# A Nanobody Against an AtuA-like Ferredoxin-Fold Protein

An arginine stood out on one strand of the site, its charged tip carried on a long hydrocarbon stem. It belonged to the target, an AtuA-like ferredoxin-fold domain-containing protein, for which a nanobody was designed. Structures and binding outcomes alike were computed predictions, and none was measured.

Target sequence: MRKVLLREIAHSRSGDKGDTSNVGVVPYDEKNYELIKEQVTVGRVRELFGELVQGEITRFEFDGLKAINFVMKNALSGGVSRSLNLDTHGKSWSNLILRLEIEIP

Starting nanobody: QVQLQESGGGLVQPGGSLRLSCAASGFTDGLYFMSWVRQAPGEGREWVSYISWSGTLTYYADSVKGRFTIARDNVKNTLYLLMDSLKSDDTAVYYCARIDIASLTPNIDESADVWGQGTQVTVSS

Structure prediction before any mutation:
């Protein structure tokens, strides 16, 4: 087993609508979907985002698309952008989640 | 501007075959899912098939599984639907659509951000 960053094995996109933010994750290779589901949990996402997400975090799994999506209530997208020195709110969550360490065989 | 244009529809007899094409302009990378959706007269839209960016993951509605094949050519930015063993129930307008993973919801049809104008498929004797 070795550790990689999520961005090495998956693509992510994020967006905001009102006080709700979404961040989707899809593996480049389907063989990694199950290990991503196992390791990219609500708990790890909550820990990673900390105070930037004040409300509920819910994960939806789209097994037919080999994709997961986190819906985050009361999310402070401006804080993520300032914290990561990014120039767009809609891309801040994806850049942050892609820093997660994933163990692969 | 991403634009999608379907072609290849037409009149075909039951048991026949047809190949639909969807040309994408402005598509510069394949980090989106592509799909086929159909709408029969007087009915809502029905998901038919989708394919991942890499072309390695394909999914089909039960009503078409084993008869239809989705494929994409990322060099030509073209999506295909190969339709075999066509039945009258397959008569519909067929649309191609791009799915944005940032907007995924349990209602997958609402996740599409770009739609084509549709191509008519009619299966009758």

Numbering is sequential along each chain and follows no antibody scheme, and residues belong to the binder unless assigned to the target. Each mutant was made from the working design, the best one up to that point.

Mutant 1. A102R replaced an alanine in CDR3, the third binding loop, whose contacts were unknown because the starting design had no reliable placement. With this mutation, the binder was predicted to grip the target worse. The mutant could not be placed either, leaving the decline unexplained, and the starting design was kept.

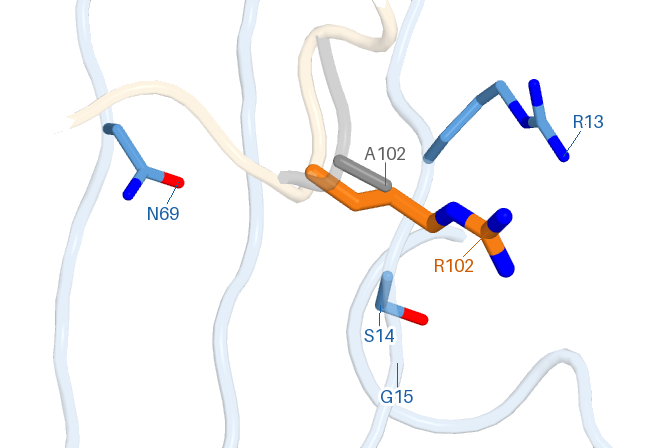
A102R is shown near target R13, S14, G15 and N69, with the old side chain gray, the new one orange and the target's residues blue. Dashes in these pictures mark polar contacts in a single prediction; the text follows the consensus of the predictions, so the two can differ.

Mutant 2. L57T in CDR2 was combined with A102V, T105M and P106G in CDR3, all at positions without established contacts. Predicted binding went up, and this became the working design. T57 hydrogen-bonded to target E30 and lay against target G64 and K66. V102 met target R13 and S14, M105 rested on target V71, and G106 grazed target F60 and F62. A hydroxyl beside a carboxylate and a methionine beside a valine were plausible matches, but no single mutation could be credited.

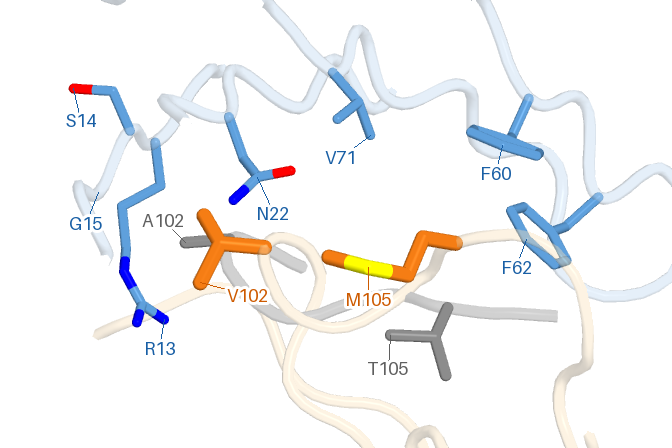
A102V and T105M are shown with target R13, S14, G15, N22, F60, F62 and V71.

Mutant 3. L31F, S54R, T56Y and D100E were made together. L31 in CDR1 had lain against target H11, S12, R13 and V26, S54 and T56 had hydrogen-bonded to target E30, and D100 had formed a salt bridge with target R13. The result was a decline in computed binding, and the set was dropped. No dependable pose remained. Every replacement was larger, suggesting crowding, though the blame could not be apportioned.

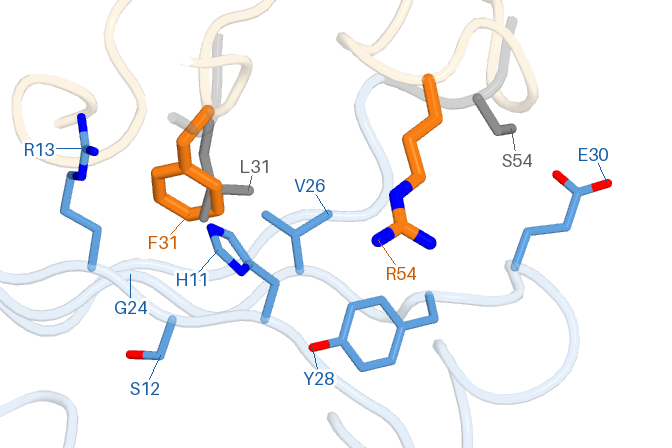
L31F and S54R are shown with target H11, S12, R13, G24, V26, Y28 and E30.

Mutant 4. G30P replaced a CDR1 glycine that brushed target R13. With proline, the binder was expected to hold the target about as well, and glycine stayed. P30 met target H11, D29 gained a salt bridge to target R13, and T57 reached target L65. Meanwhile S52 left target E30 and L65, and F33 left target A67, so gains and losses may have cancelled.

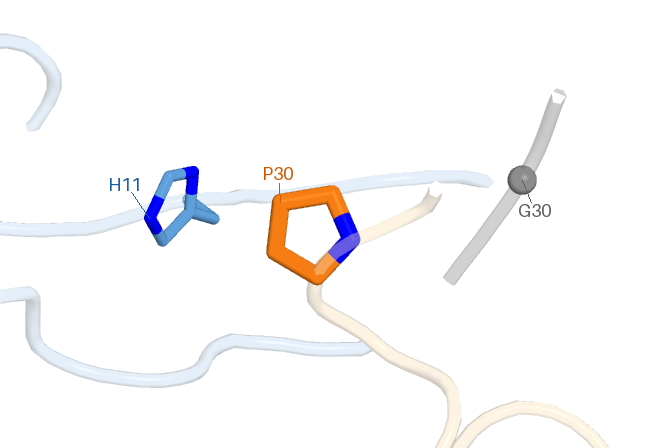
G30P is shown beside target H11, with the old binder laid onto the new pose.

Mutant 5. Y50L exchanged a CDR2 tyrosine that lay against G64 and L65, in a helical stretch of the target. Modelled binding went down, and tyrosine was retained. The mutant had no well-defined placement. Leucine, although hydrophobic, probably lacked the reach and flat face of the ring.

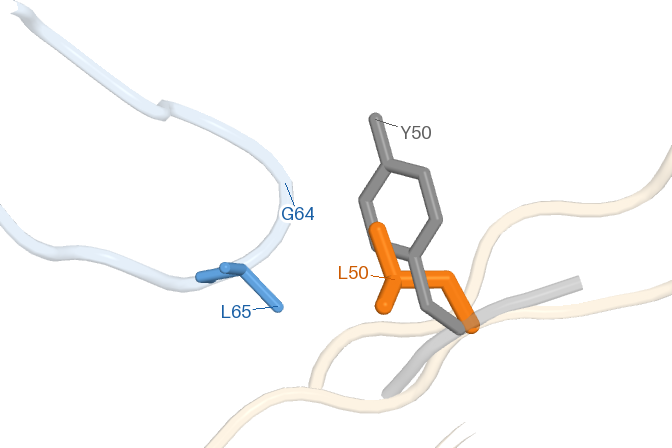
Y50L is shown with target G64 and L65.

Mutant 6. G55S added a side chain to a CDR2 glycine in glancing contact with target E30. It brought no real shift in predicted binding and was not adopted. S55 made no lasting contact with the target, which may explain its tolerance, while V102 gained a backbone hydrogen bond to target N69.

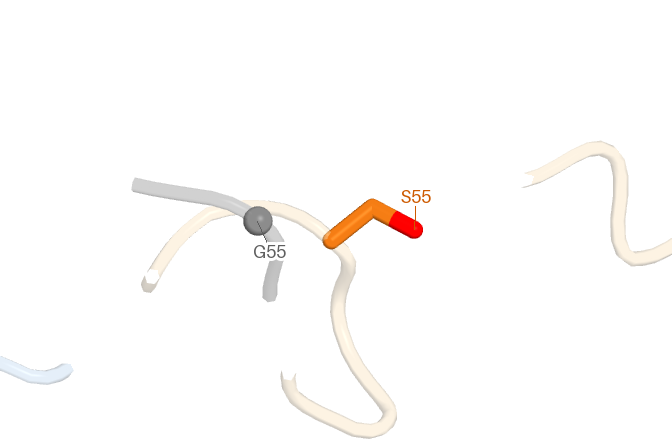
G55S is shown with no target residue close enough to be drawn.

Mutant 7. S52K altered a CDR2 serine that hydrogen-bonded to target E30 and touched target L65. With lysine, the binder's predicted grip was weaker, and serine was kept. The complex could no longer be modelled with confidence. A positive charge might have suited the glutamate, but the long side chain probably lacked room.

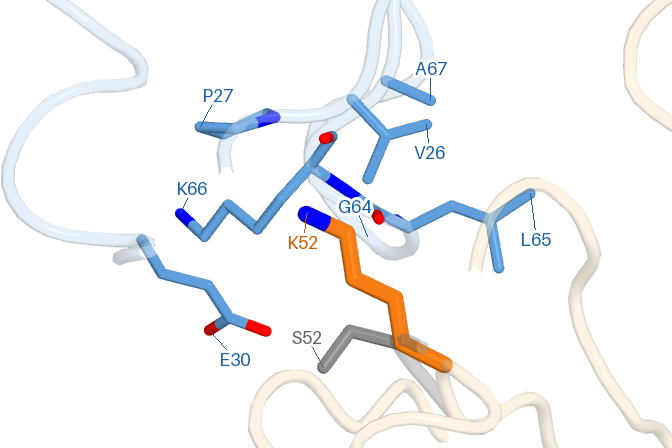
S52K is shown laid onto the earlier design's pose, among target residues including E30, L65 and K66.

Mutant 8. G106I put a branched side chain on the CDR3 glycine that skimmed target F60 and F62. Computed binding fell sharply, and the mutation was discarded. No reliable pose emerged. The loop may have needed either the small size of glycine or its backbone freedom.

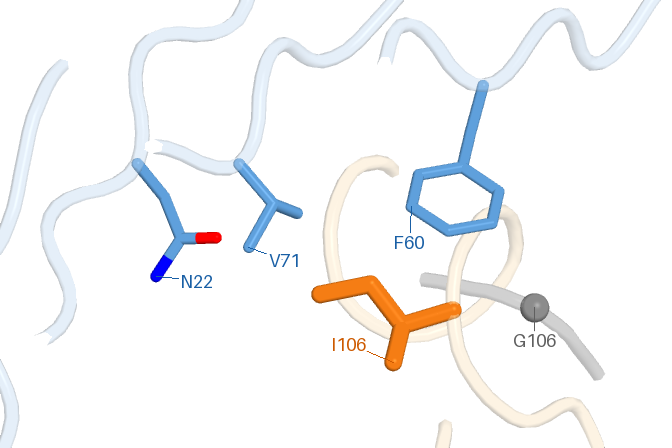
G106I is shown laid onto the earlier design's pose, with target N22, F60 and V71.

Mutant 9. S52H again replaced the serine that touched target E30 and L65. Introducing histidine gave a decline in predicted binding, so the working design stood. As with lysine, the placement became uncertain, consistent with a space too tight for either a ring or a long chain.

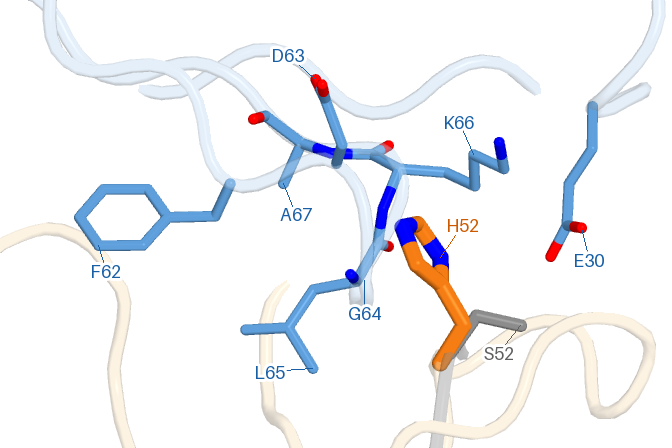
S52H is shown laid onto the earlier design's pose, among target residues including E30, G64 and L65.

Mutant 10. S111A removed the hydroxyl from a CDR3 serine that had no persistent contact with the target. With alanine, the binder was predicted to grip far better, and it became the working design. A111 made no steady contact either. Elsewhere, D29 formed a salt bridge with target R13, Y32 leaned on that arginine, and L31 reached target G24. S52 and S54 lost their hydrogen bonds to target E30, and S52 also left target L65. An indirect effect on loop shape was possible, but the contacts did not establish a cause.

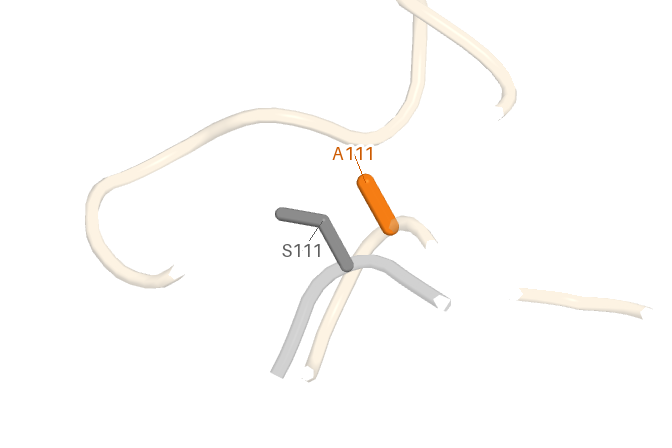
S111A is shown with no target residue near enough to appear.

Mutant 11. F33Q substituted a polar amide for a CDR1 ring that rested on target V26 and L65. Modelled binding dropped steeply, and phenylalanine stayed. The mutant lacked a trustworthy pose, presumably because glutamine was a poor partner for those aliphatic side chains.

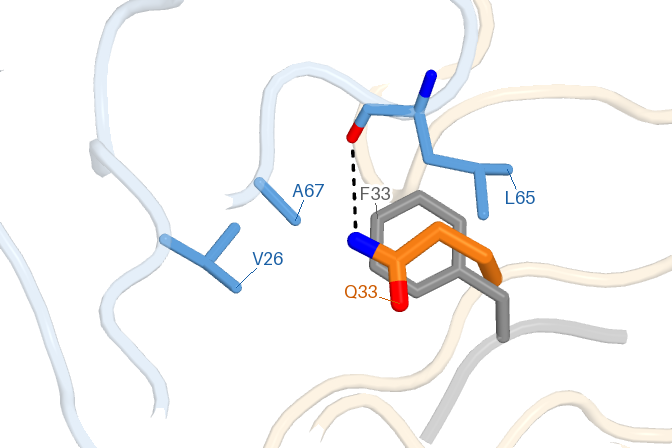
F33Q is shown with target V26, L65 and A67.

Mutant 12. G30P was made again, now with the glycine lightly touching target H11 and V26. It produced no appreciable shift in expected binding and was left out. P30 again settled against target H11, a contact that apparently added little in either background.

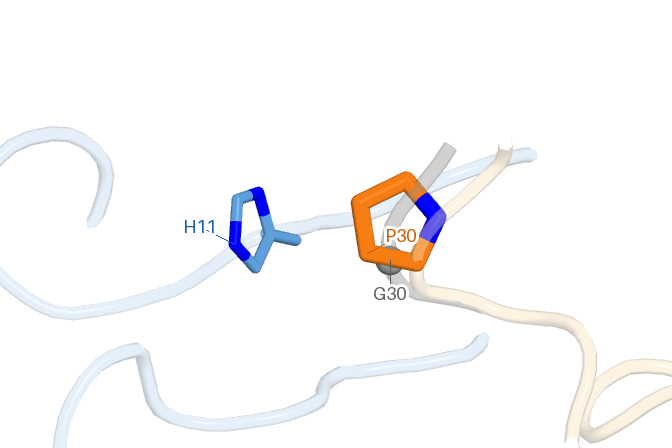
G30P is shown next to target H11.

Mutant 13. I101T changed a CDR3 isoleucine seated on target V26 and A67. With threonine, the binder was predicted to hold the target far less well, and isoleucine was retained. T101 touched target G24 and V26 but no longer target A67, while L104 gained contact with target L65. A smaller, polar side chain probably covered this nonpolar patch poorly.

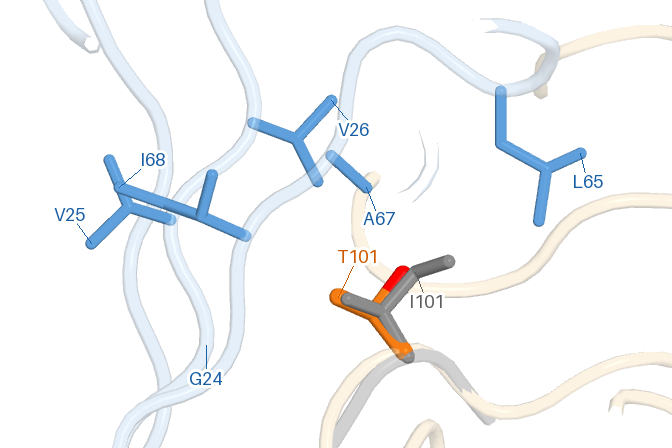
I101T is shown with target G24, V25, V26, L65, A67 and I68.

Mutant 14. V102A, S103G, M105G and E110D shortened side chains along CDR3. V102 had lain against target R13 and N22, its backbone hydrogen-bonding to target N22 and N69. S103 had grazed target K17 and N69, M105 had covered target F60 and V71, and E110 had made no stable contact. Predicted binding went down a long way, and the set was rejected. The pose was no longer secure. Lost packing at positions 102 and 105 was a likely cause, although the mutations were not separated.

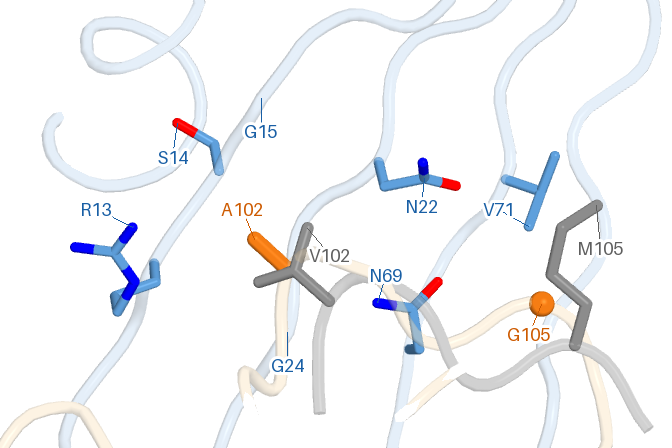
V102A and M105G are shown with target R13, S14, G15, N22, G24, N69 and V71.

Mutant 15. V102H replaced only the valine that engaged target R13, N22 and N69. A decline in computed binding followed, and valine was kept. H102 touched target R13, S14 and N22 and hydrogen-bonded to the arginine's backbone, while S52 and S54 regained target E30. However, the backbone bond to target N22 disappeared, and I101 left target A67. The larger ring may have unseated the loop despite adding contacts.

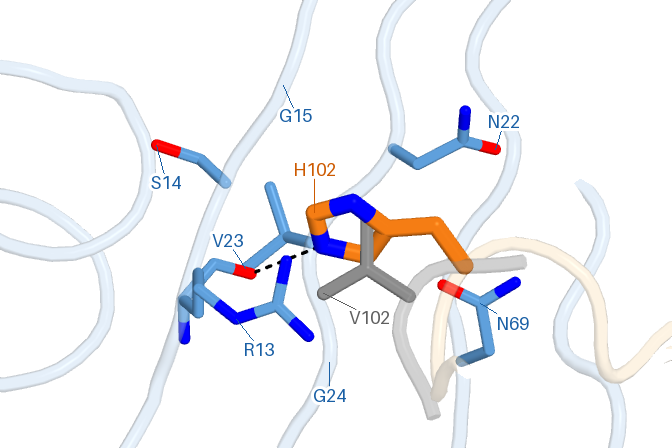
V102H is shown among target residues including R13, S14, N22 and N69.

Mutant 16. G106W placed tryptophan where glycine had just reached target F60 and F62. With it, the binder's modelled grip was far worse, and glycine remained. W106 lay against target K17 and T20 instead, M105 picked up target F62 and N69, and L104 lost its backbone hydrogen bond to target N69. Together with the isoleucine result, this suggested that bulk here distorted the loop.

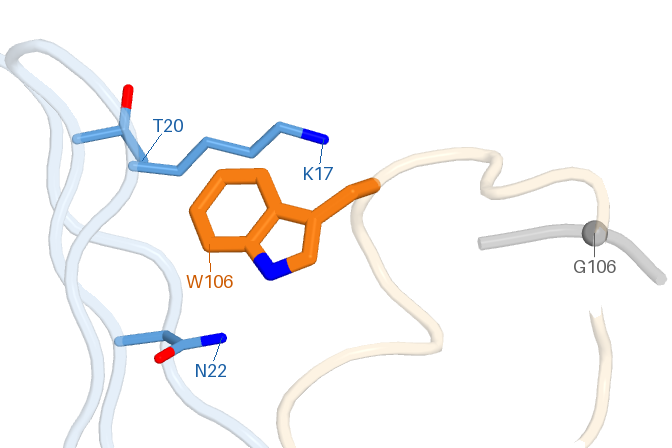
G106W is shown with target K17 and T20, the old binder laid onto the new pose.

Mutant 17. I51L moved the branch point of a CDR2 side chain that had no consistent target contact. Predicted binding rose, and the mutation entered the working design. L51 only brushed target G64 and L65, but neighbouring S52 recovered its hydrogen bond to target E30 and nestled against target L65 and K66. The D29 salt bridge and Y32 packing with target R13 were lost, as was L31's contact with target G24. CDR2 may have been seated better, although S52's contacts had not tracked the outcome in earlier mutants.

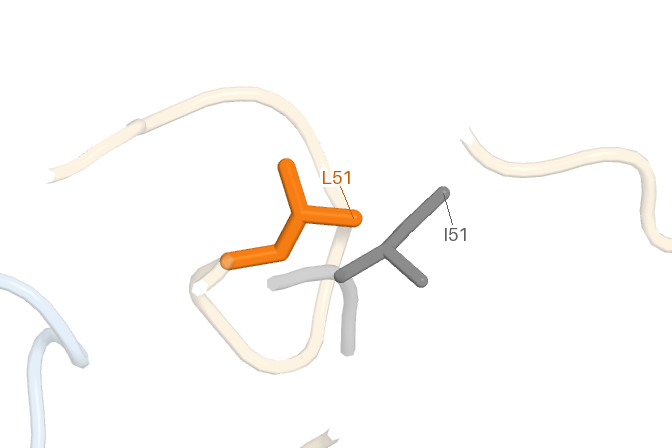
I51L is shown with no target residue within drawing distance.

The best design carried I51L, L57T, A102V, T105M, P106G and S111A. It was predicted to bind far better than the starting nanobody, through a confidently modelled interface.

Final nanobody: QVQLQESGGGLVQPGGSLRLSCAASGFTDGLYFMSWVRQAPGEGREWVSYLSWSGTTTYYADSVKGRFTIARDNVKNTLYLLMDSLKSDDTAVYYCARIDIVSLMGNIDEAADVWGQGTQVTVSS

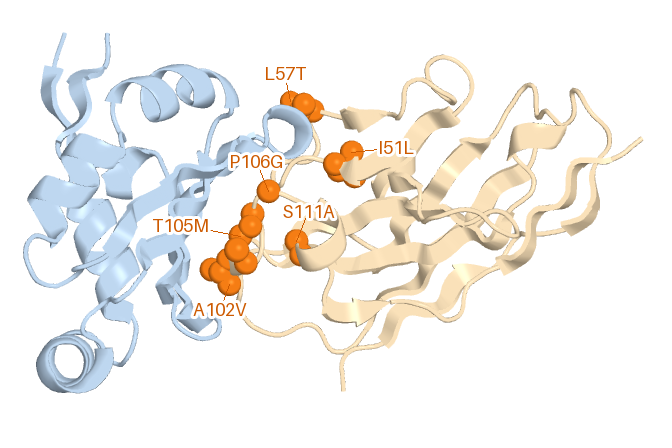
The final complex is shown with the target pale blue, the binder pale orange and the side chains that differ from the start as orange spheres.

On the target's strands, the predictions favored a CDR3 combining nonpolar side chains with backbone hydrogen bonds. I101 lay against target R13, G24, V25 and A67, the compact V102 against target R13, S14 and N22, L104 against target F62 and L65, and M105 against target F60 and V71. The backbones of I101, V102 and L104 bonded to target N69, and S103 bonded to target K17.

In the other loops, they favored hydrophobic or aromatic side chains, with L31 and W53 over target H11 and V26, and F33 and Y50 on target L65. Small hydroxyl-bearing residues at 52, 54, 56 and 57 surrounded target E30. Leucine at 51 and alanine at 111 helped with little or no direct contact, whereas the mutations tried at 30 and 55 were neutral. The predictions argued against bulk at 52, 102 and 106, polar replacements at 33 and 101, and trading the ring at 50 for leucine.